# Antibody variants against a Burkholderia GAF domain-containing protein

The target is a GAF domain-containing protein from Burkholderia: MRAGRFTDTHTAAYVAAHPHRDEVEILRAMVERTIVACAVASFLGAGHVVRLHDGQRWATPLTSRLDVIMAPLMATGEETLYVRSRDGEGCVGAIRFIYGDRGWNVLGEYDDELTPLLAGALALAASLRQLMSAYFS

The starting antibody Fv, with its heavy (H:) and light (L:) chains each numbered sequentially: VH: QVQLVQSGAEVKKPGASVKVSCKASGYNFTKSIMNWVRQAPGQGLEWMGEIYPKFGDIYYDEKFQGRVTMTRDTSISTAYMELSRLRSDDTAVYYCARPTEKNLSSLDYWGQGTTVTVSS VL: DIQMTQSPSFLSASVGDRVTITCRASQSISNILAWYQQKPEKAPKRLIYKASTLQSGVPSRFSGSGSGTEFTLTISSLQPEDFATYYCQQGSLFIFTFGQGTKLEIK

In silico complex, binder last:
Amino acid sequence: MRAGRFTDTHTAAYVAAHPHRDEVEILRAMVERTIVACAVASFLGAGHVVRLHDGQRWATPLTSRLDVIMAPLMATGEETLYVRSRDGEGCVGAIRFIYGDRGWNVLGEYDDELTPLLAGALALAASLRQLMSAYFS
Amino acid sequence: QVQLVQSGAEVKKPGASVKVSCKASGYNFTKSIMNWVRQAPGQGLEWMGEIYPKFGDIYYDEKFQGRVTMTRDTSISTAYMELSRLRSDDTAVYYCARPTEKNLSSLDYWGQGTTVTVSS
Amino acid sequence: DIQMTQSPSFLSASVGDRVTITCRASQSISNILAWYQQKPEKAPKRLIYKASTLQSGVPSRFSGSGSGTEFTLTISSLQPEDFATYYCQQGSLFIFTFGQGTKLEIK
Repeated sequence: MRAGRFTDTHTAAYVAAHPHRDEVEILRAMVERTIVACAVASFLGAGHVVRLHDGQRWATPLTSRLDVIMAPLMATGEETLYVRSRDGEGCVGAIRFIYGDRGWNVLGEYDDELTPLLAGALALAASLRQLMSAYFS
Repeated sequence: QVQLVQSGAEVKKPGASVKVSCKASGYNFTKSIMNWVRQAPGQGLEWMGEIYPKFGDIYYDEKFQGRVTMTRDTSISTAYMELSRLRSDDTAVYYCARPTEKNLSSLDYWGQGTTVTVSS
Repeated sequence: DIQMTQSPSFLSASVGDRVTITCRASQSISNILAWYQQKPEKAPKRLIYKASTLQSGVPSRFSGSGSGTEFTLTISSLQPEDFATYYCQQGSLFIFTFGQGTKLEIK
């Protein structure tokens, strides 16, 4: 297990809660969480607020805090992040997160309005794809 | 302009189910939340839940959890509300309604309503 | 659960009167409140959102005020077409709750 490679407390808590997962599953989850955190941070940095839906219920309130999103993240295999204006009243867009695949492809379908804010997360995903390919070669 | 056109009136027996449709036009159906609200005869408005059409994510009021199912078909811009195990106190007018993109906390556009009568 | 209570439940007034309807929330909802007018056999029509923002096309005799837990709808000079039932609605926490309604009768 490579738990000492995690960069945030919620990722470390995730690893601790899943002690029987193999190294590949842990690496994939780390990659997915890192890309999601980058995307969420970009939305928050633009002054927006966000809310996570797990496919059955709201997993979070509307929040401006990254840690509030990351704590319940990955409770299901697919989740949706809804992005609203600062006052909570305007719709900015939504993005689907898809877990348990190759990791670097965690950013699923999203509204075009989010494209400018996803540039960093998409670039990170491309970099992590190259690293994942090198790691398993 | 924005229009929400609902299916016609229904008469049902207790224990049956009803499925009301709401066809949207004049806007991008996938970009706005669809809400369902009902009103029993002589009574106030009661919010039932919402659906986000792009992804189909739902949130139901606790009162209806377990009996209501909200769905949509994005290819025909239509939302559906199905209420199961009908009782006589489910007799009401059922409305679909949506907010504008700039105020998600209230409902600007309403369908004409669908009367559902549950009687033995 | 946020409960919304309107007062009065019934109101009778004459054309030209100033009328006020009050809505109280069981906990603070900031300004996340809307007012609706509903005429018999019609869908509700939004009059006001964000407590005080007048919907486009709604006559200026309608106004809203309040924040936190207490809100008012005011009609400054009642007209014959204002006969209707009025509802407040909160949208805080992504759950919509309506007041029980105020039926306004014109004398």

All structures and outcomes here are computed predictions, and none has been checked by experiment.

## CDR-H3 and CDR-L3

What happens when H:p.Leu104Glu puts an acidic side chain in place of a hydrophobic one in CDR-H3?

Result: The variant ranks far worse than the starting design, which remains the parent, the design each new variant is made from and compared with. H:Leu104 rests against target Arg84, Glu89 and Cys91, and its backbone hydrogen-bonds to Glu89. With glutamate, no reliable binding arrangement is predicted. Target Arg84 might seem to invite an acid, but the substitution probably sacrifices a close nonpolar fit and brings like charge near Glu89.

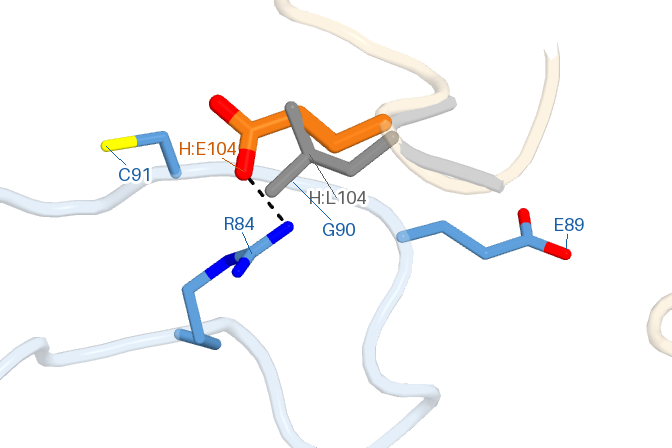
H:p.Leu104Glu, with the old side chain in gray, the new one in orange, and target Arg84, Glu89, Gly90 and Cys91 in blue. Only one of the repeated predictions is pictured each time, with dashes for its possible hydrogen bonds; the text goes by what most predictions agree on, which may be fewer bonds.

How does L:p.Phe94Asn fare, exchanging an aromatic ring in CDR-L3 for a small amide?

Result: It ranks far better and becomes the parent. L:Phe94 lies against target Arg51, Leu62 and Arg84, whereas asparagine keeps only the contact with Arg51. The contacts alone do not explain the gain, though a compact polar group may suit these arginines better than a bulky ring.

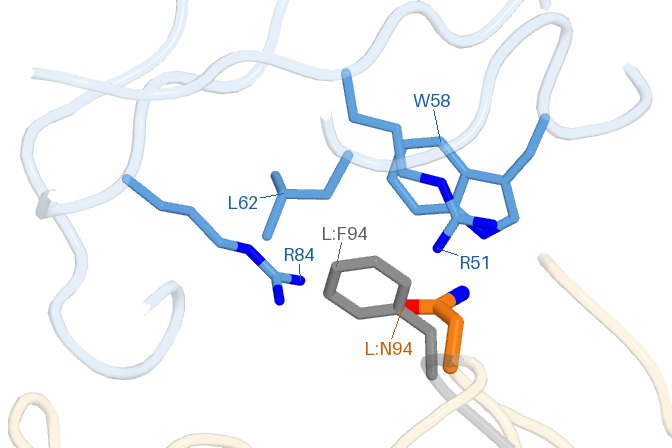
L:p.Phe94Asn, shown with target Arg51, Trp58, Leu62 and Arg84.

What about the shorter acid in CDR-H3, H:p.Leu104Asp?

Result: This variant ranks far lower than the parent and is dropped. The complex cannot be modelled with confidence. Like glutamate, aspartate probably makes a poor replacement for the nonpolar surface that leucine presents to target Arg84, Glu89 and Cys91.

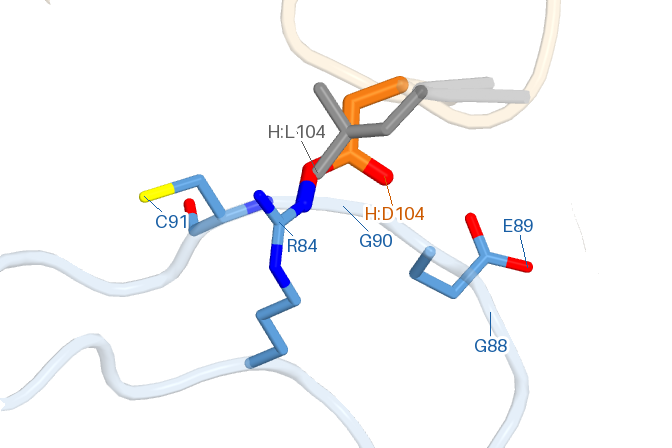
H:p.Leu104Asp, shown with target Arg84, Gly88, Glu89, Gly90 and Cys91.

## CDR-H2 and CDR-H3

Where does H:p.Tyr52Asn land, trading a ring for an amide in CDR-H2?

Result: It ranks about the same, and the parent is kept. H:Tyr52 sits against target Trp58 and Tyr82 and hydrogen-bonds to Arg84. Asparagine engages only Tyr82, through packing and a new hydrogen bond. Elsewhere, H:Lys54 stops packing against target Asp111, and H:Leu104 and H:Ser105 lose bonds from their backbones to target Glu89. The new bond may offset these losses, but the contacts do not fully account for the tie.

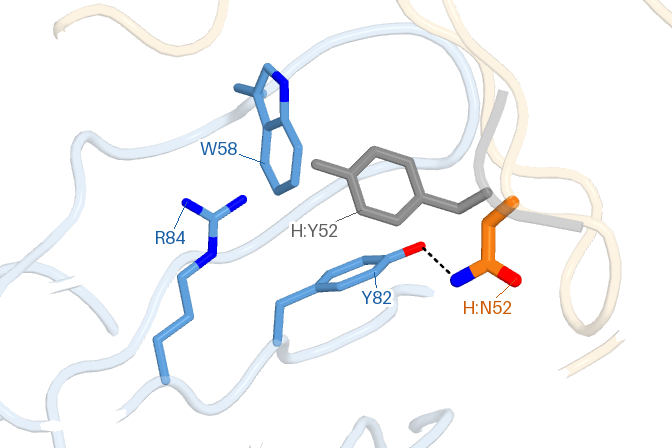
H:p.Tyr52Asn beside target Trp58, Tyr82 and Arg84.

What follows from H:p.Ile58Thr + H:p.Ser105Tyr, which place a smaller polar residue in CDR-H2 and a large aromatic one in CDR-H3?

Result: The pair ranks far worse, and neither substitution is retained. In the parent, H:Ile58 bonds to target His53 through its backbone, while H:Ser105 bonds to target Glu89 through backbone and hydroxyl. The variant has no dependable predicted placement. Threonine could in principle keep a backbone bond, which makes crowding by tyrosine plausible, but this variant cannot separate the effects.

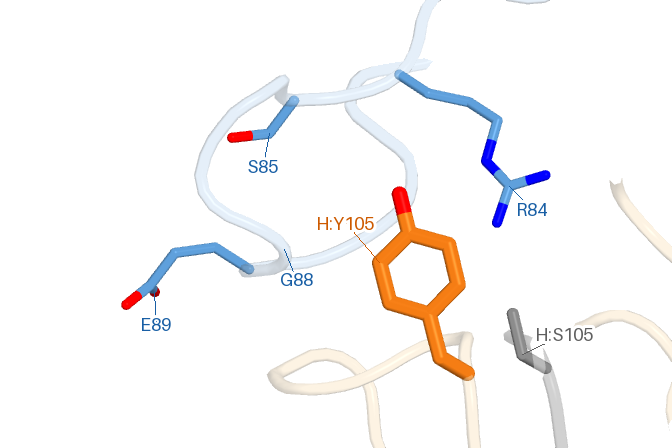
H:p.Ser105Tyr with target Arg84, Ser85, Gly88 and Glu89.

How does a polar ring in CDR-H3 compare with leucine, in H:p.Leu104His?

Result: Histidine ranks far lower, so leucine stays. The prediction settles on no convincing complex. Histidine is not acidic, so repulsion from target Glu89 cannot be the whole story at this position. Leucine's shape and nonpolar fit against target Arg84, Glu89 and Cys91 offer a likelier common explanation.

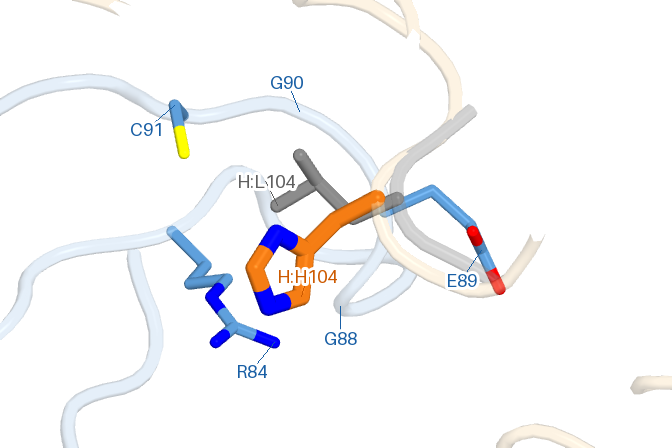
H:p.Leu104His with target Arg84, Gly88, Glu89, Gly90 and Cys91.

## CDR-L1 and the target loop around Glu89

What does L:p.Ile32Tyr do, bringing a longer, hydroxyl-bearing side chain to CDR-L1?

Result: The variant ranks higher and takes over as parent. L:Ile32 only grazes target Glu89. Tyrosine lies against that residue and hydrogen-bonds to the backbone of target Asp87. Its reach and polar tip probably let the light chain help hold a loop that CDR-H3 already engages.

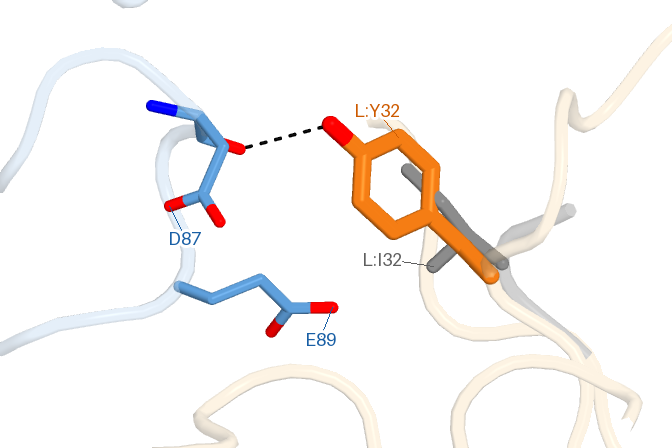
L:p.Ile32Tyr beside target Asp87 and Glu89.

What is the effect of adding a methyl group in CDR-H3 with H:p.Ser105Thr?

Result: The design ranks far worse, and serine is kept. Threonine still touches target Glu89 but loses the hydrogen bonds made by serine's backbone and hydroxyl. Neighbouring H:Leu104 also loses a backbone bond to that glutamate. Branching so near the main chain probably disturbs the local geometry, even though the hydroxyl remains.

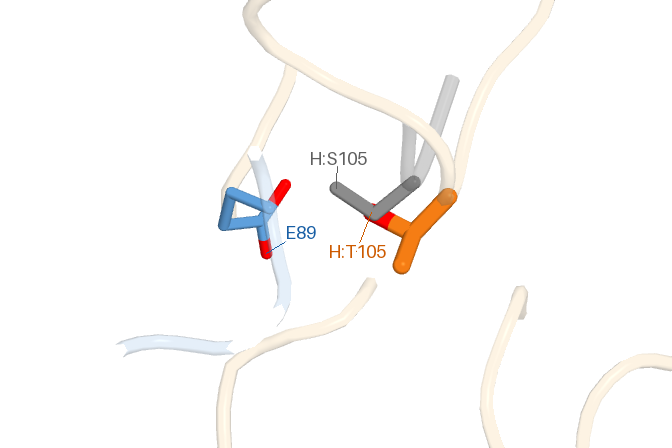
H:p.Ser105Thr beside target Glu89.

And what of shortening a CDR-L1 side chain by one carbon, with L:p.Ile29Val?

Result: The ranking is essentially unchanged, and the parent stays. Neither residue makes lasting contact with the target, so this small substitution probably leaves the binding surface much as it was.

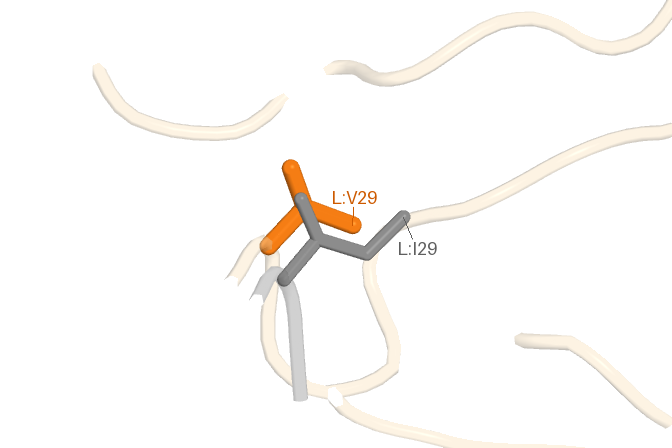
L:p.Ile29Val, with no target residue close enough to be drawn.

How does H:p.Ile33Leu + H:p.Ser105Glu fare, moving a side-chain branch in CDR-H1 and adding an acid to CDR-H3?

Result: It ranks far lower and is set aside. In the parent, H:Ile33 just brushes target Arg84, and H:Ser105 hydrogen-bonds to target Glu89. The variant's position on the target is uncertain. A longer, negative side chain could crowd or repel Glu89, consistent with a need for serine's small size, although the substitution at H:33 may contribute.

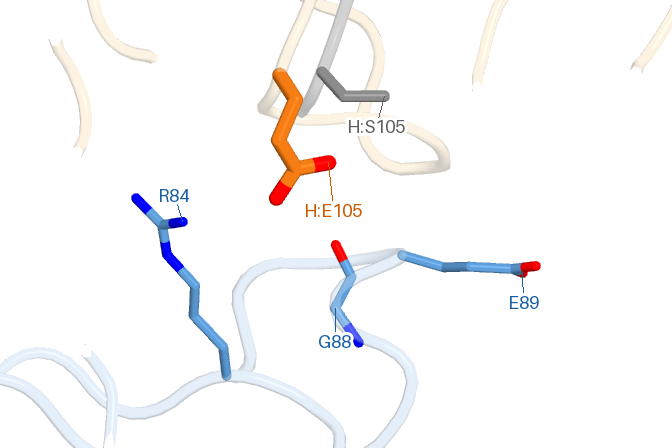
H:p.Ser105Glu with target Arg84, Gly88 and Glu89.

## The heavy-chain loops and their light-chain neighbours

What comes of H:p.Phe55Tyr + L:p.Tyr32Val, adding a hydroxyl in CDR-H2 while shrinking a CDR-L1 residue?

Result: Together they rank far worse, leaving the parent in place. H:Phe55 nestles among target Thr80, Ala94, Arg96 and Glu109, with its backbone bonded to Arg96. No trustworthy arrangement emerges for the variant. The added hydroxyl may not fit there, and valine cannot reproduce the side-chain bond from L:Tyr32 to target Asp87. Either or both could be responsible.

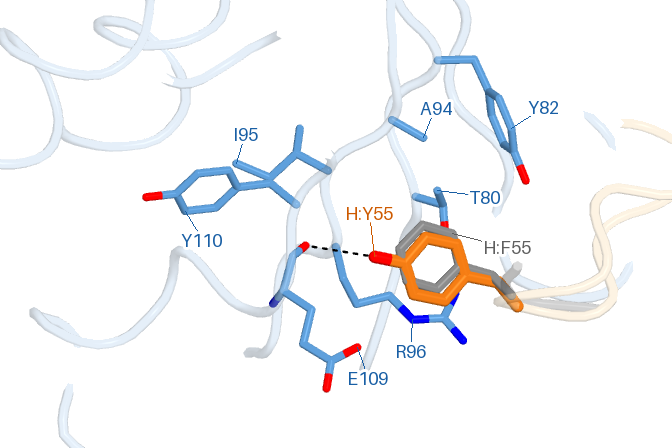
H:p.Phe55Tyr with target Thr80, Tyr82, Ala94, Ile95, Arg96, Glu109 and Tyr110.

Where does H:p.Asn103Arg rank, with its positive charge in CDR-H3?

Result: It ranks far lower than the parent and is not carried forward. H:Asn103 hydrogen-bonds to target Glu89, whereas arginine scarcely meets it, and L:Lys50 in CDR-L2 loses its packing against the same glutamate. No salt bridge takes the bond's place, perhaps because arginine is too long to aim its charged group at Glu89.

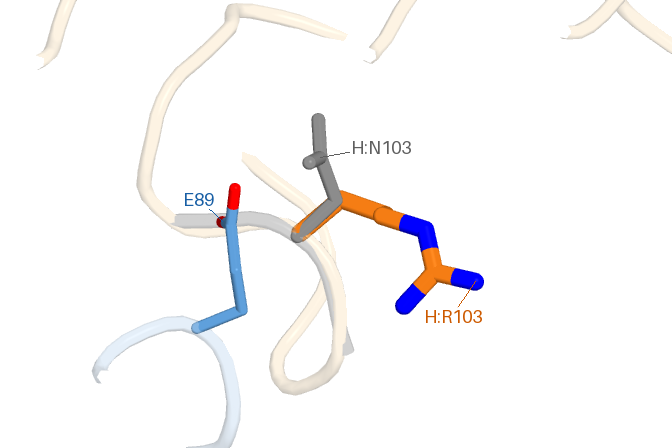
H:p.Asn103Arg beside target Glu89.

What happens with H:p.Pro53Val + L:p.Leu93Asp, which replace a proline in CDR-H2 and add an acid to CDR-L3?

Result: The combination ranks better and becomes the parent. Neither position touches the target consistently, before or after, so direct contacts do not explain the gain. Altered loop flexibility or surface charge might, but neither substitution can be credited alone.

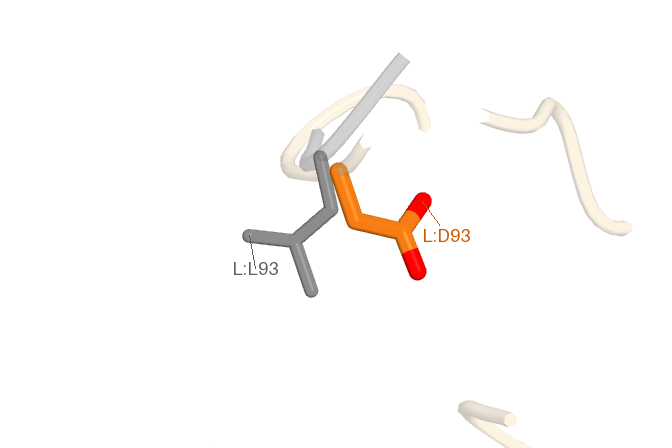
L:p.Leu93Asp, with no target residue near enough to be drawn.

How does a larger hydrophobic side chain do in CDR-H3, as in H:p.Leu104Phe?

Result: The variant ranks far worse, and the parent keeps leucine. Phenylalanine preserves the backbone bonds to target Glu89 and still lies against Arg84 and Cys91, but no longer packs against Glu89. Taken with the acids and histidine, this suggests that the site depends on leucine's particular shape as well as its hydrophobicity.

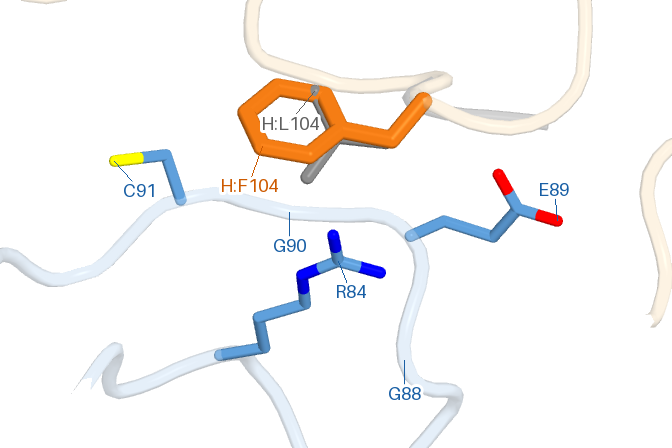
H:p.Leu104Phe with target Arg84, Gly88, Glu89, Gly90 and Cys91.

## The whole interface

The best design carries H:p.Pro53Val + L:p.Ile32Tyr + L:p.Leu93Asp + L:p.Phe94Asn. It ranks far higher than the start, and its interface is predicted with confidence.

Its sequence is: VH: QVQLVQSGAEVKKPGASVKVSCKASGYNFTKSIMNWVRQAPGQGLEWMGEIYVKFGDIYYDEKFQGRVTMTRDTSISTAYMELSRLRSDDTAVYYCARPTEKNLSSLDYWGQGTTVTVSS VL: DIQMTQSPSFLSASVGDRVTITCRASQSISNYLAWYQQKPEKAPKRLIYKASTLQSGVPSRFSGSGSGTEFTLTISSLQPEDFATYYCQQGSDNIFTFGQGTKLEIK

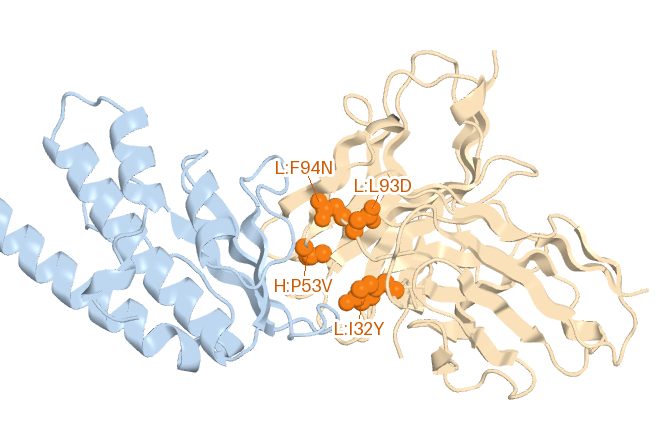
The whole final complex, with the target in pale blue, the binder in pale orange, and side chains that differ from the start as orange spheres.

What does this target want from a binder? The predictions favor a closely fitted hold on the loop around target Glu89. That means a short amide at H:103, leucine at H:104 and serine's small, unbranched side chain at H:105. Tyrosine at L:32 extends the hold to target Asp87, while H:Glu101 pairs backbone to backbone with target Cys91.

Across the target's strands and adjoining loops, the modelled interface uses aromatic packing from H:Phe55, H:Tyr59 and H:Tyr52, although asparagine is tolerated at H:52. H:Asp57 hydrogen-bonds to target His53, Thr80 and Tyr82 and forms a salt bridge with Arg96. Positive side chains meet the target's acids, H:Lys54 pairing with Glu109 and Asp111, and H:Lys31 with Glu113. At L:94 a small amide is favored over phenylalanine, and in the final design it bonds to target Arg51 and rests against Trp58.

The predictions favor avoiding acids or rings at H:104, extra bulk at H:105 and arginine at H:103. Near target Glu89, size and hydrogen-bond geometry appear to matter more than simply supplying an opposite charge.